The starting design is a 74-residue minibinder that lays two helices against a largely helical surface of its target, a TrpR-like protein (YerC/YecD) from the Parcubacteria group.

Target sequence: MSKIKPYEIDSKEKKEIINDMFEVIECLKTKQEIIDFLLGLFTASEALMMARRIQIAKLILNKKSYSDIREKVGASSHTIQRVEQWLYNNEGKNVTWLKKCLVGEDKKEKSSRRYRYSTSSLDKYAHHRFIKDLFGL

Starting binder sequence: GPEAEKARRKAIREDLQSLFREVGGDHLKRLEREVAEAKAKGESQKKIDDKERAIRLISLMLFLVSQKLMDMYQ

In silico complex, binder last:
Amino acid sequence: MSKIKPYEIDSKEKKEIINDMFEVIECLKTKQEIIDFLLGLFTASEALMMARRIQIAKLILNKKSYSDIREKVGASSHTIQRVEQWLYNNEGKNVTWLKKCLVGEDKKEKSSRRYRYSTSSLDKYAHHRFIKDLFGL
Amino acid sequence: GPEAEKARRKAIREDLQSLFREVGGDHLKRLEREVAEAKAKGESQKKIDDKERAIRLISLMLFLVSQKLMDMYQ
Repeated sequence: MSKIKPYEIDSKEKKEIINDMFEVIECLKTKQEIIDFLLGLFTASEALMMARRIQIAKLILNKKSYSDIREKVGASSHTIQRVEQWLYNNEGKNVTWLKKCLVGEDKKEKSSRRYRYSTSSLDKYAHHRFIKDLFGL
Repeated sequence: GPEAEKARRKAIREDLQSLFREVGGDHLKRLEREVAEAKAKGESQKKIDDKERAIRLISLMLFLVSQKLMDMYQ
């Protein structure tokens, strides 16, 4: 039996499938629903890789050098470049909100010490916490 | 050949990236308009927060999908 892949589906059907996904996303209202959705879409390996890419994006937007990013995150220069290209190319223009979110550190008045980059320690638990913070959970 | 396969994979990646960007962008544009209208009409903060949360989730998904497609179709 020949296999059928999503990218072999006609353009109209692809758009309908993608649209249905975004409509489901709009229905997510609670912290638990959002966490379950995001963590249910990805394998553990994928979720960690995605969290790492978000950490890299934050460090790039906070003006860290590639050397610092490699040391802090353990990512290759190639991976860092792919995140940077997305952040600054035309493909990233539709996510201006995300760029603002990743640059902002403190959602409250600064009454205590702030760190823009030093607390992005990397483990599975850390990426769950990052996702929670991103969505005000 | 190797060059033809690389070109095919790149074309698939770019097509999918374009579709996600188009559909997700349309949702973001609509939601941003709805937030502006809700604020202007003085609608409840809960309704505004729900829409802004959806904006954040869709924006995050567009980023993650783009990164995943780069990995899948190198």

Every structure described here is computed, and every statement about binding is inferred from those models rather than measured.

On the binder's first helix, Leu19, Phe20 and Val23 cover the target between Lys14 and Phe22, while Asp15, Glu22 and Arg30 form salt bridges with target Lys14, Lys15 and Glu26, respectively. The second helix presses Leu57, Leu60, Met61, Phe63 and Leu64 onto a mostly hydrophobic target surface that includes Ile25, Phe42, Met50, Ile54 and Trp86. Each change is made to the working design, the best-ranked sequence up to that point.

The first change, K68L, gives a design that is predicted to bind better. Lys68, near the end of the binder's second helix, forms a salt bridge with target Glu46. Leucine gives up that pairing and rests against Glu46 and Met49 instead. An exposed salt bridge often contributes little because water competes for both charges, and nonpolar contact appears to be worth more here. Leu68 is carried forward.

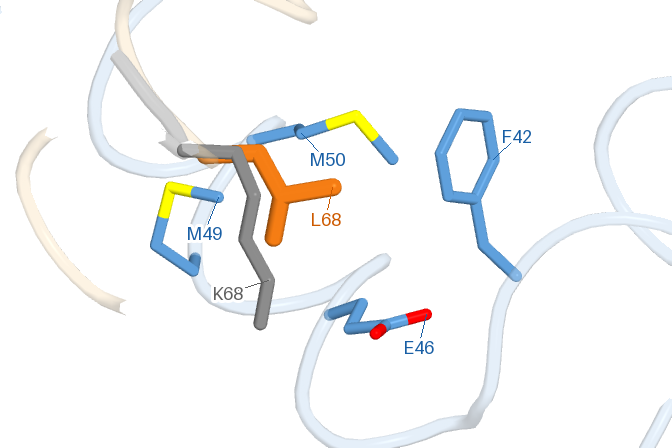
K68L beside target Phe42, Glu46, Met49 and Met50, with the old side chain in gray, the new one in orange and the target's residues in blue. These views use one predicted model apiece and draw its polar contacts as dashes; the text follows the consensus of the predictions, so the two can differ.

With D15E, the ranking stays about the same. Asp15 on the binder's first helix pairs with target Lys14, and the longer glutamate keeps the salt bridge while also lying against the lysine. Either acid seems able to supply the charge, and the working design keeps its aspartate.

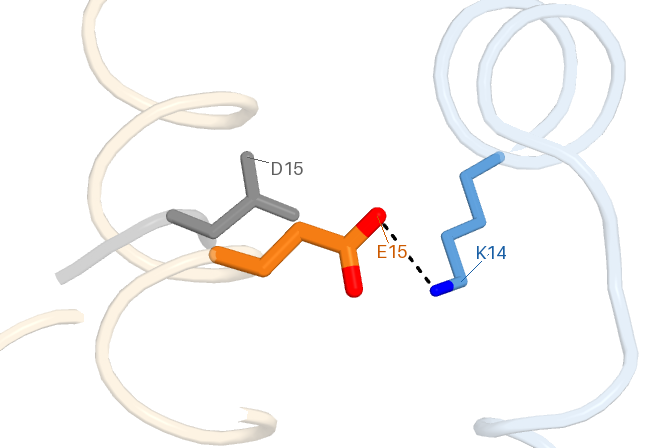
D15E shown with target Lys14.

L28I also ranks about level with the working design. The binder's Leu28, on the first helix, only grazes target Asn94, and isoleucine makes no lasting contact. Elsewhere, binder Leu57 reaches target Phe135 and binder Leu68 reaches target Met50, without evident benefit. The change is not kept.

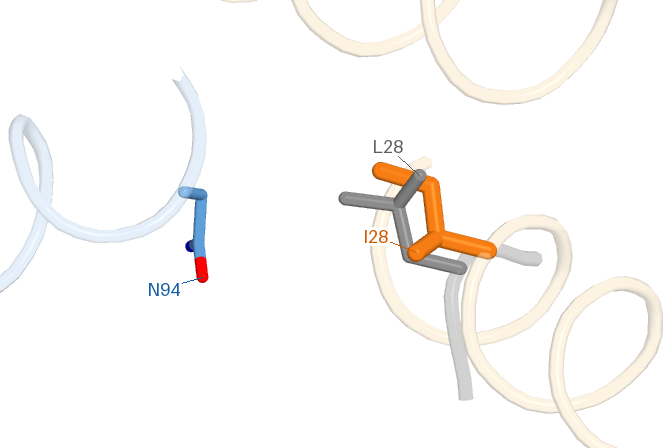
L28I in the binder, with target Asn94 nearby.

The R33K design is predicted to bind about as well as the working design. Neither arginine nor lysine at this first-helix position holds a contact with the target, and the charge is conserved, so the interface has little to respond to. Arg33 stays.

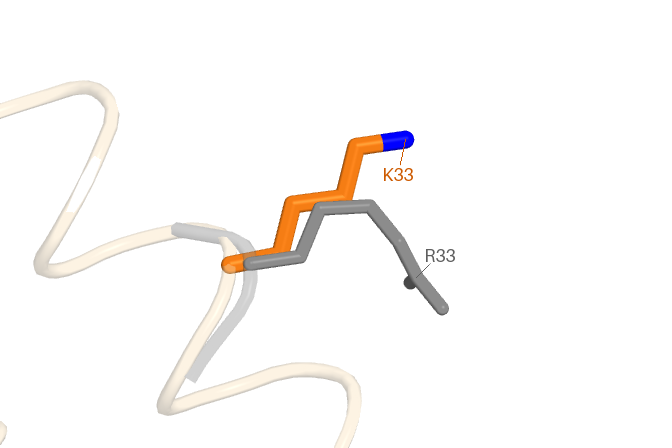
R33K, with no target residue close enough to be drawn.

R53Y, on the second helix, leaves the ranking essentially unchanged. In the working design, the binder's Arg53 hydrogen-bonds to the backbone of target Leu28 and Lys29 in a loop, but lying against Lys29 also brings like charges together. Tyrosine loses both the hydrogen bonds and the repulsion, and settles against target Lys29 and Ile34. Binder Leu60 gains contact with target Trp86, while some packing on target Phe22 and Glu26 is lost. These effects may roughly cancel, and the arginine is retained.

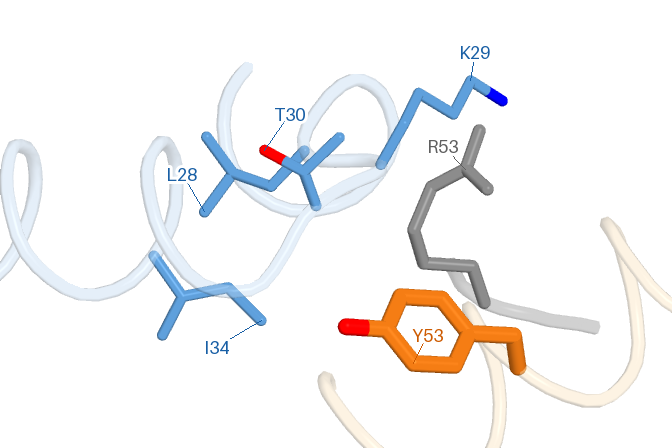
R53Y with target Leu28, Lys29, Thr30 and Ile34.

F63S ranks worse. The ring of Phe63, on the binder's second helix, lies against target Arg53, Ile54 and Trp86. Serine still touches Trp86 and forms a hydrogen bond with it, but no longer reaches the others. The new bond apparently cannot make up for the surface that a large aromatic side chain buries, so Phe63 remains.

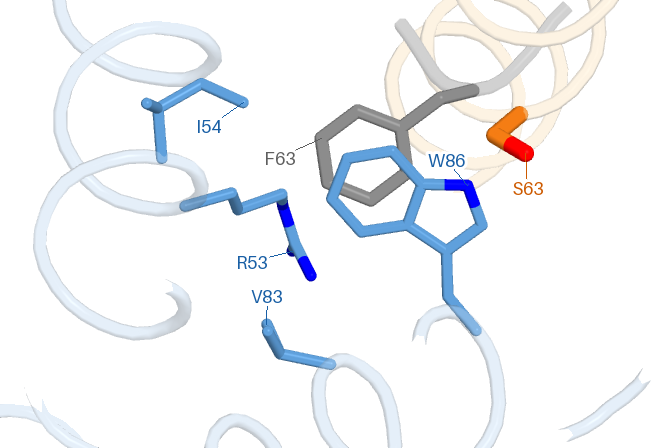
F63S among target Arg53, Ile54, Val83 and Trp86.

Predicted binding is much the same after L31I. Leucine and isoleucine at this first-helix position both rest against target Glu26, which suggests that the contact is insensitive to where the side chain branches. The working design continues with Leu31.

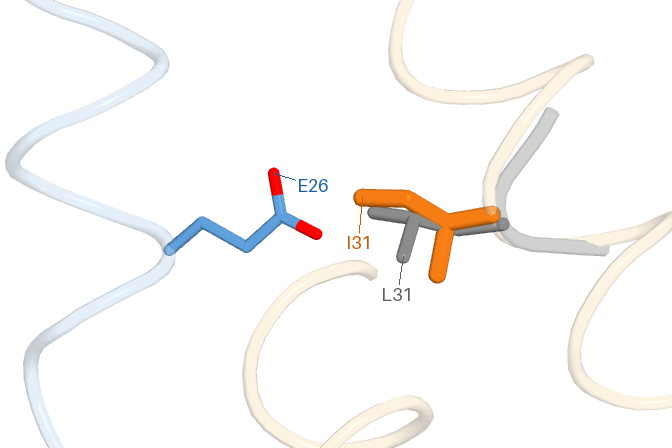
L31I next to target Glu26.

R56F is predicted to bind better. Arg56, on the binder's second helix, touches only target Trp97 in the working design, whereas phenylalanine nestles among Trp86, Asn94, Trp97, Leu98 and Cys101. This largely aromatic and aliphatic pocket probably suits an uncharged ring better than a guanidinium group, which is costly to bury.

The surrounding contacts shift too. Binder Glu52 and Arg53 now meet target Trp97, and the arginine also reaches Cys101. In exchange, binder Leu57 leaves target Leu28, binder Met70 leaves target Arg82, and binder Gln67 loses its hydrogen bond to target Arg53. Phe56 joins Leu68 in the working design.

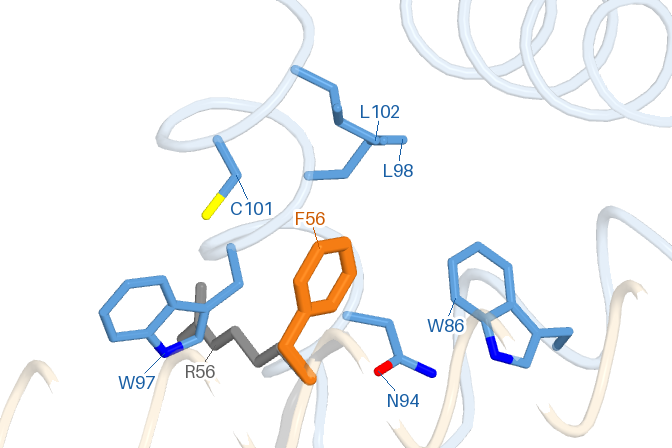
R56F, with the old binder laid onto the new pose, among target Trp86, Asn94, Trp97, Leu98, Cys101 and Leu102.

At the same position, F56I ranks far worse. Isoleucine retains only Trp97 of the target pocket, and binder Glu52 and Arg53 lose their hold on that region. New polar contacts, from binder Asp50, Ser59 and Gln67 to target Lys29, Asn94 and Arg53 respectively, do not compensate. Hydrophobicity alone thus seems insufficient, as a short, branched side chain lacks the reach and flat face of the ring. Phe56 is kept.

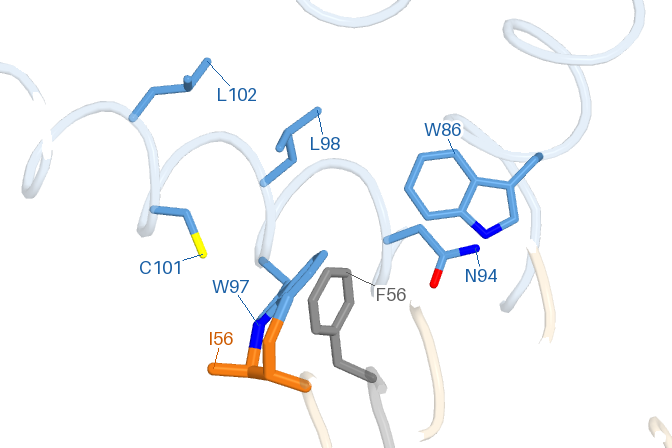
F56I with target Trp86, Asn94, Trp97, Leu98, Cys101 and Leu102.

Reversing a charge with R53E gives a design predicted to bind worse. Glutamate might be expected to pair with target Lys29, but it only brushes Ile34. The binder arginine's hydrogen bond to the backbone of target Leu28 disappears, as does its packing against Lys29, Trp97 and Cys101. Binder Phe56 also loses target Cys101, while at target Glu26 a hydrogen bond from binder His27 appears and contact with binder Ala54 is lost. The arginine's reach appears to outweigh its repulsion, and it stays.

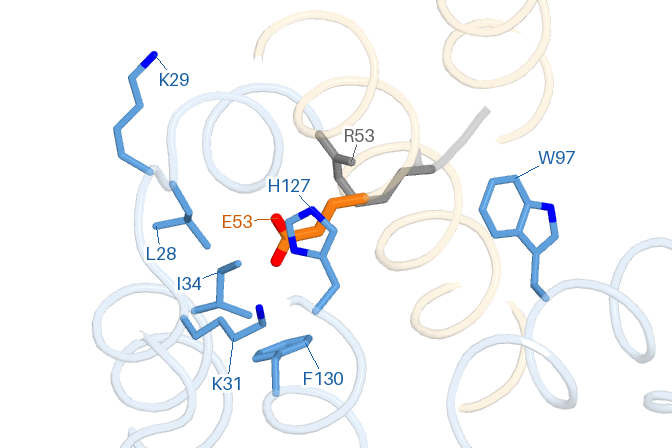
R53E with target Leu28, Lys29, Lys31, Ile34, Trp97, His127 and Phe130.

L68F is predicted to bind far worse. In the current working design, the binder's Leu68 fits against target Phe42, Glu46, Met49 and Met50. Phenylalanine, although larger, touches only Glu46 and Met49, and farther along the helix binder Arg53 loses target Cys101. A rigid ring may be the wrong shape to enter as deeply as leucine does. The change is discarded.

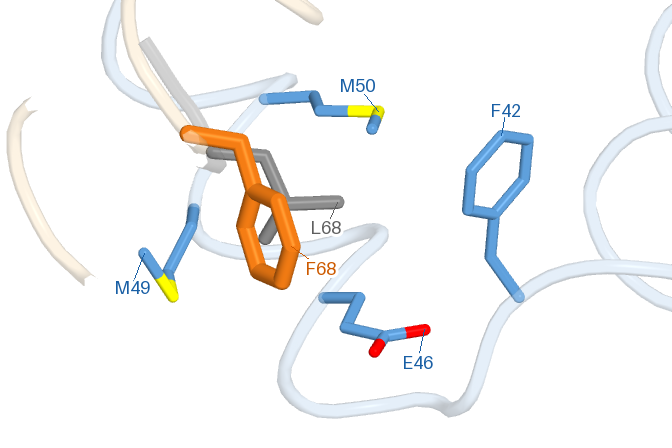
L68F beside target Phe42, Glu46, Met49 and Met50.

The design carrying R53L ranks worse. Leucine preserves contact with target Lys29 and Trp97, but its side chain cannot hydrogen-bond to the backbone of target Leu28, and neither it nor binder Phe56 reaches target Cys101. Added contacts with target Glu26 and Asn94 do not restore the ranking. The losses resemble those seen with glutamate, suggesting that arginine is useful for spanning the loop and the pocket's edge. The binder keeps Arg53.

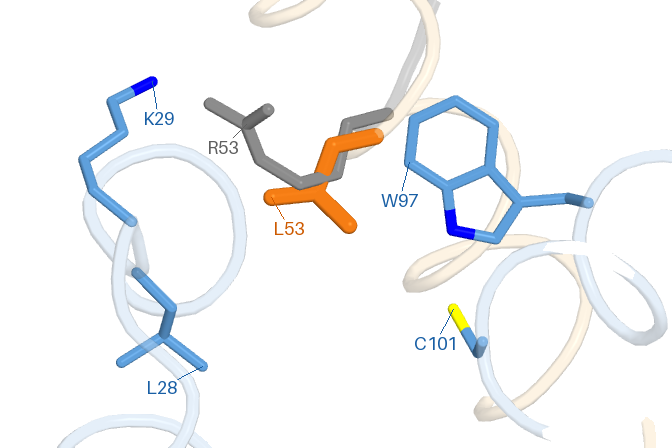
R53L with target Leu28, Lys29, Trp97 and Cys101.

A11R makes no appreciable difference to the ranking. Neither alanine nor arginine at this early position of the first helix engages the target steadily. The salt bridge between binder Asp15 and target Lys14 is lost, which hints that it contributes little. Ala11 is retained.

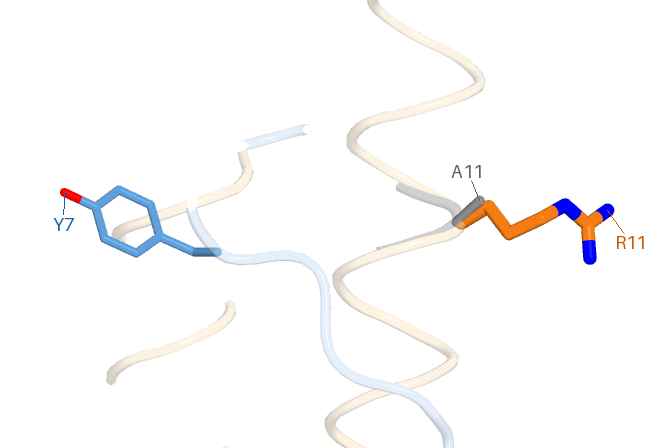
A11R shown with target Tyr7.

With L68H, the binder is predicted to bind worse. Histidine keeps contact with target Glu46 but gives up Phe42, Met49 and Met50, the nonpolar part of the site. Together with lysine and phenylalanine, this polar ring points to a need for both hydrophobic character and a suitable shape. Leu68 remains in place.

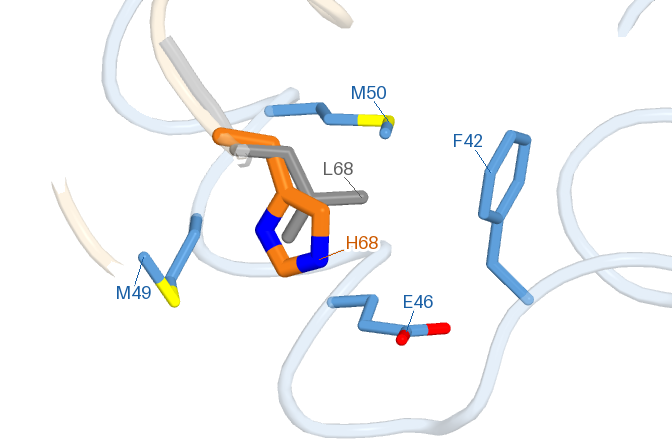
L68H near target Phe42, Glu46, Met49 and Met50.

F56E ranks worse than the working design. Glutamate touches only target Trp97, and binder Glu52 and Arg53 again withdraw from the pocket's edge, although binder Gln67 and Met70 recover their contacts with target Arg53 and Arg82. Arginine, isoleucine and glutamate all miss most of the pocket, so the absence of the ring is a likelier cause than any particular charge. The working design keeps Phe56.

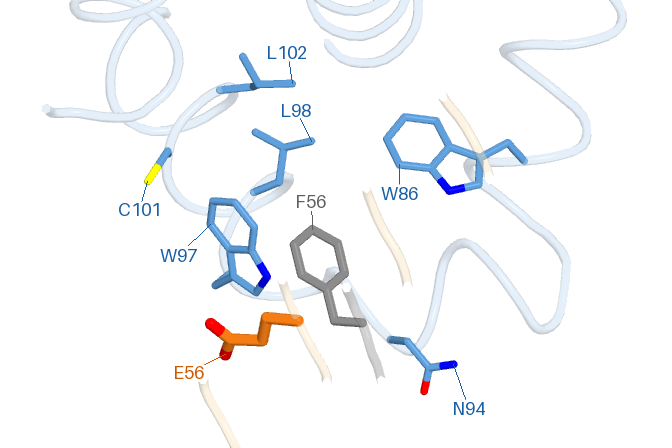
F56E with target Trp86, Asn94, Trp97, Leu98, Cys101 and Leu102.

L28Q, on the binder's first helix, is predicted to bind better. Neither leucine nor glutamine holds a contact with the target, so direct contacts do not explain the result. Elsewhere, binder His27 gains a hydrogen bond to target Glu26 and binder Met61 reaches target Phe37. The helices may be seated a little differently, though the same hydrogen bond also appears in designs that rank worse. Gln28 is carried forward.

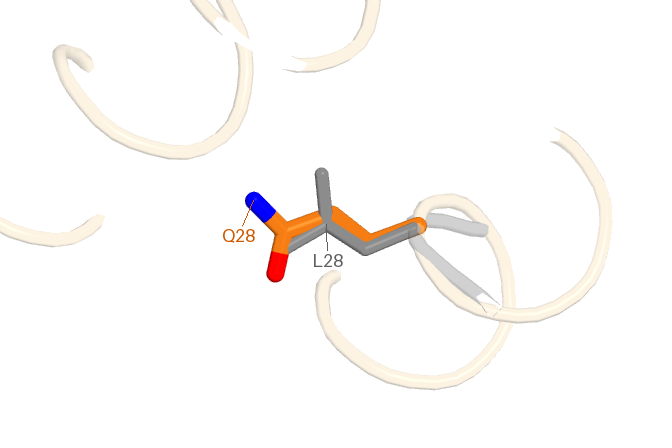
L28Q, with no target residue near enough to be drawn.

The V23H design ranks worse. Val23, on the binder's first helix, sits among target Lys15, Ile18, Asn19 and Phe22, and histidine loses Asn19. Binder Leu19 moves from target Lys15 to Ile18, the salt bridge from binder Glu22 to target Lys15 breaks, and binder Met61 leaves target Met21. The bulkier, more polar ring probably disturbs a close fit between helices, and Val23 stays.

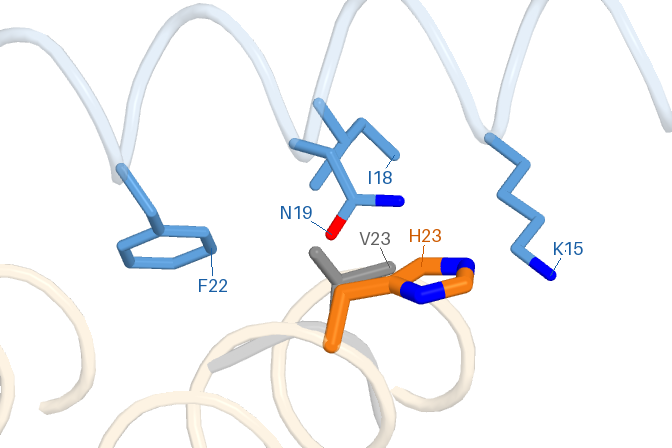
V23H among target Lys15, Ile18, Asn19 and Phe22.

The best design overall combines K68L, R56F and L28Q. It ranks far better than the starting design, and its interface is predicted with confidence.

Final binder sequence: GPEAEKARRKAIREDLQSLFREVGGDHQKRLEREVAEAKAKGESQKKIDDKERAIFLISLMLFLVSQLLMDMYQ

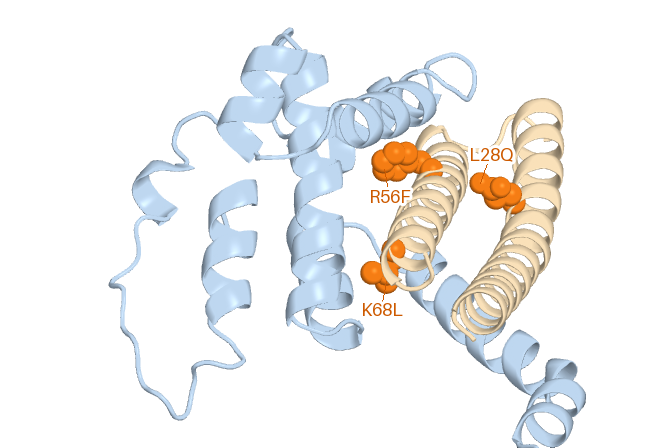
The whole final complex, with the target in pale blue, the binder in pale orange and the side chains that differ from the start as orange spheres.

Against this target, the predictions favor a second helix with hydrophobic side chains matched in shape to their sites. Binder position 56 does best with phenylalanine in the target pocket around Trp86, Trp97 and Leu98, position 63 with a large ring against target Arg53 and Trp86, and position 68 with leucine against target Phe42, Met49 and Met50. Binder Leu57, Leu60, Met61 and Leu64 fill out this face, though they are not varied. At binder position 53, arginine is preferred to glutamate or leucine despite the nearby target Lys29, while tyrosine ranks similarly but is tested only before Phe56 is present.

On the first helix, the models favor a compact valine at position 23, beside Leu19 and Phe20 and bordered by polar contacts to target Lys14, Lys15, Asn19 and Glu26. Glutamine is preferred at binder position 28 for reasons that remain unclear, and the changes tried at 11, 15, 31 and 33 matter little. The predictions argue against removing the rings at 56 and 63, placing histidine at 23, or putting a ring or a lysine at 68. The largest predicted losses come from exchanging one hydrophobic residue for another at 56 and 68, where a side chain appears to need the proper shape as well as nonpolar character.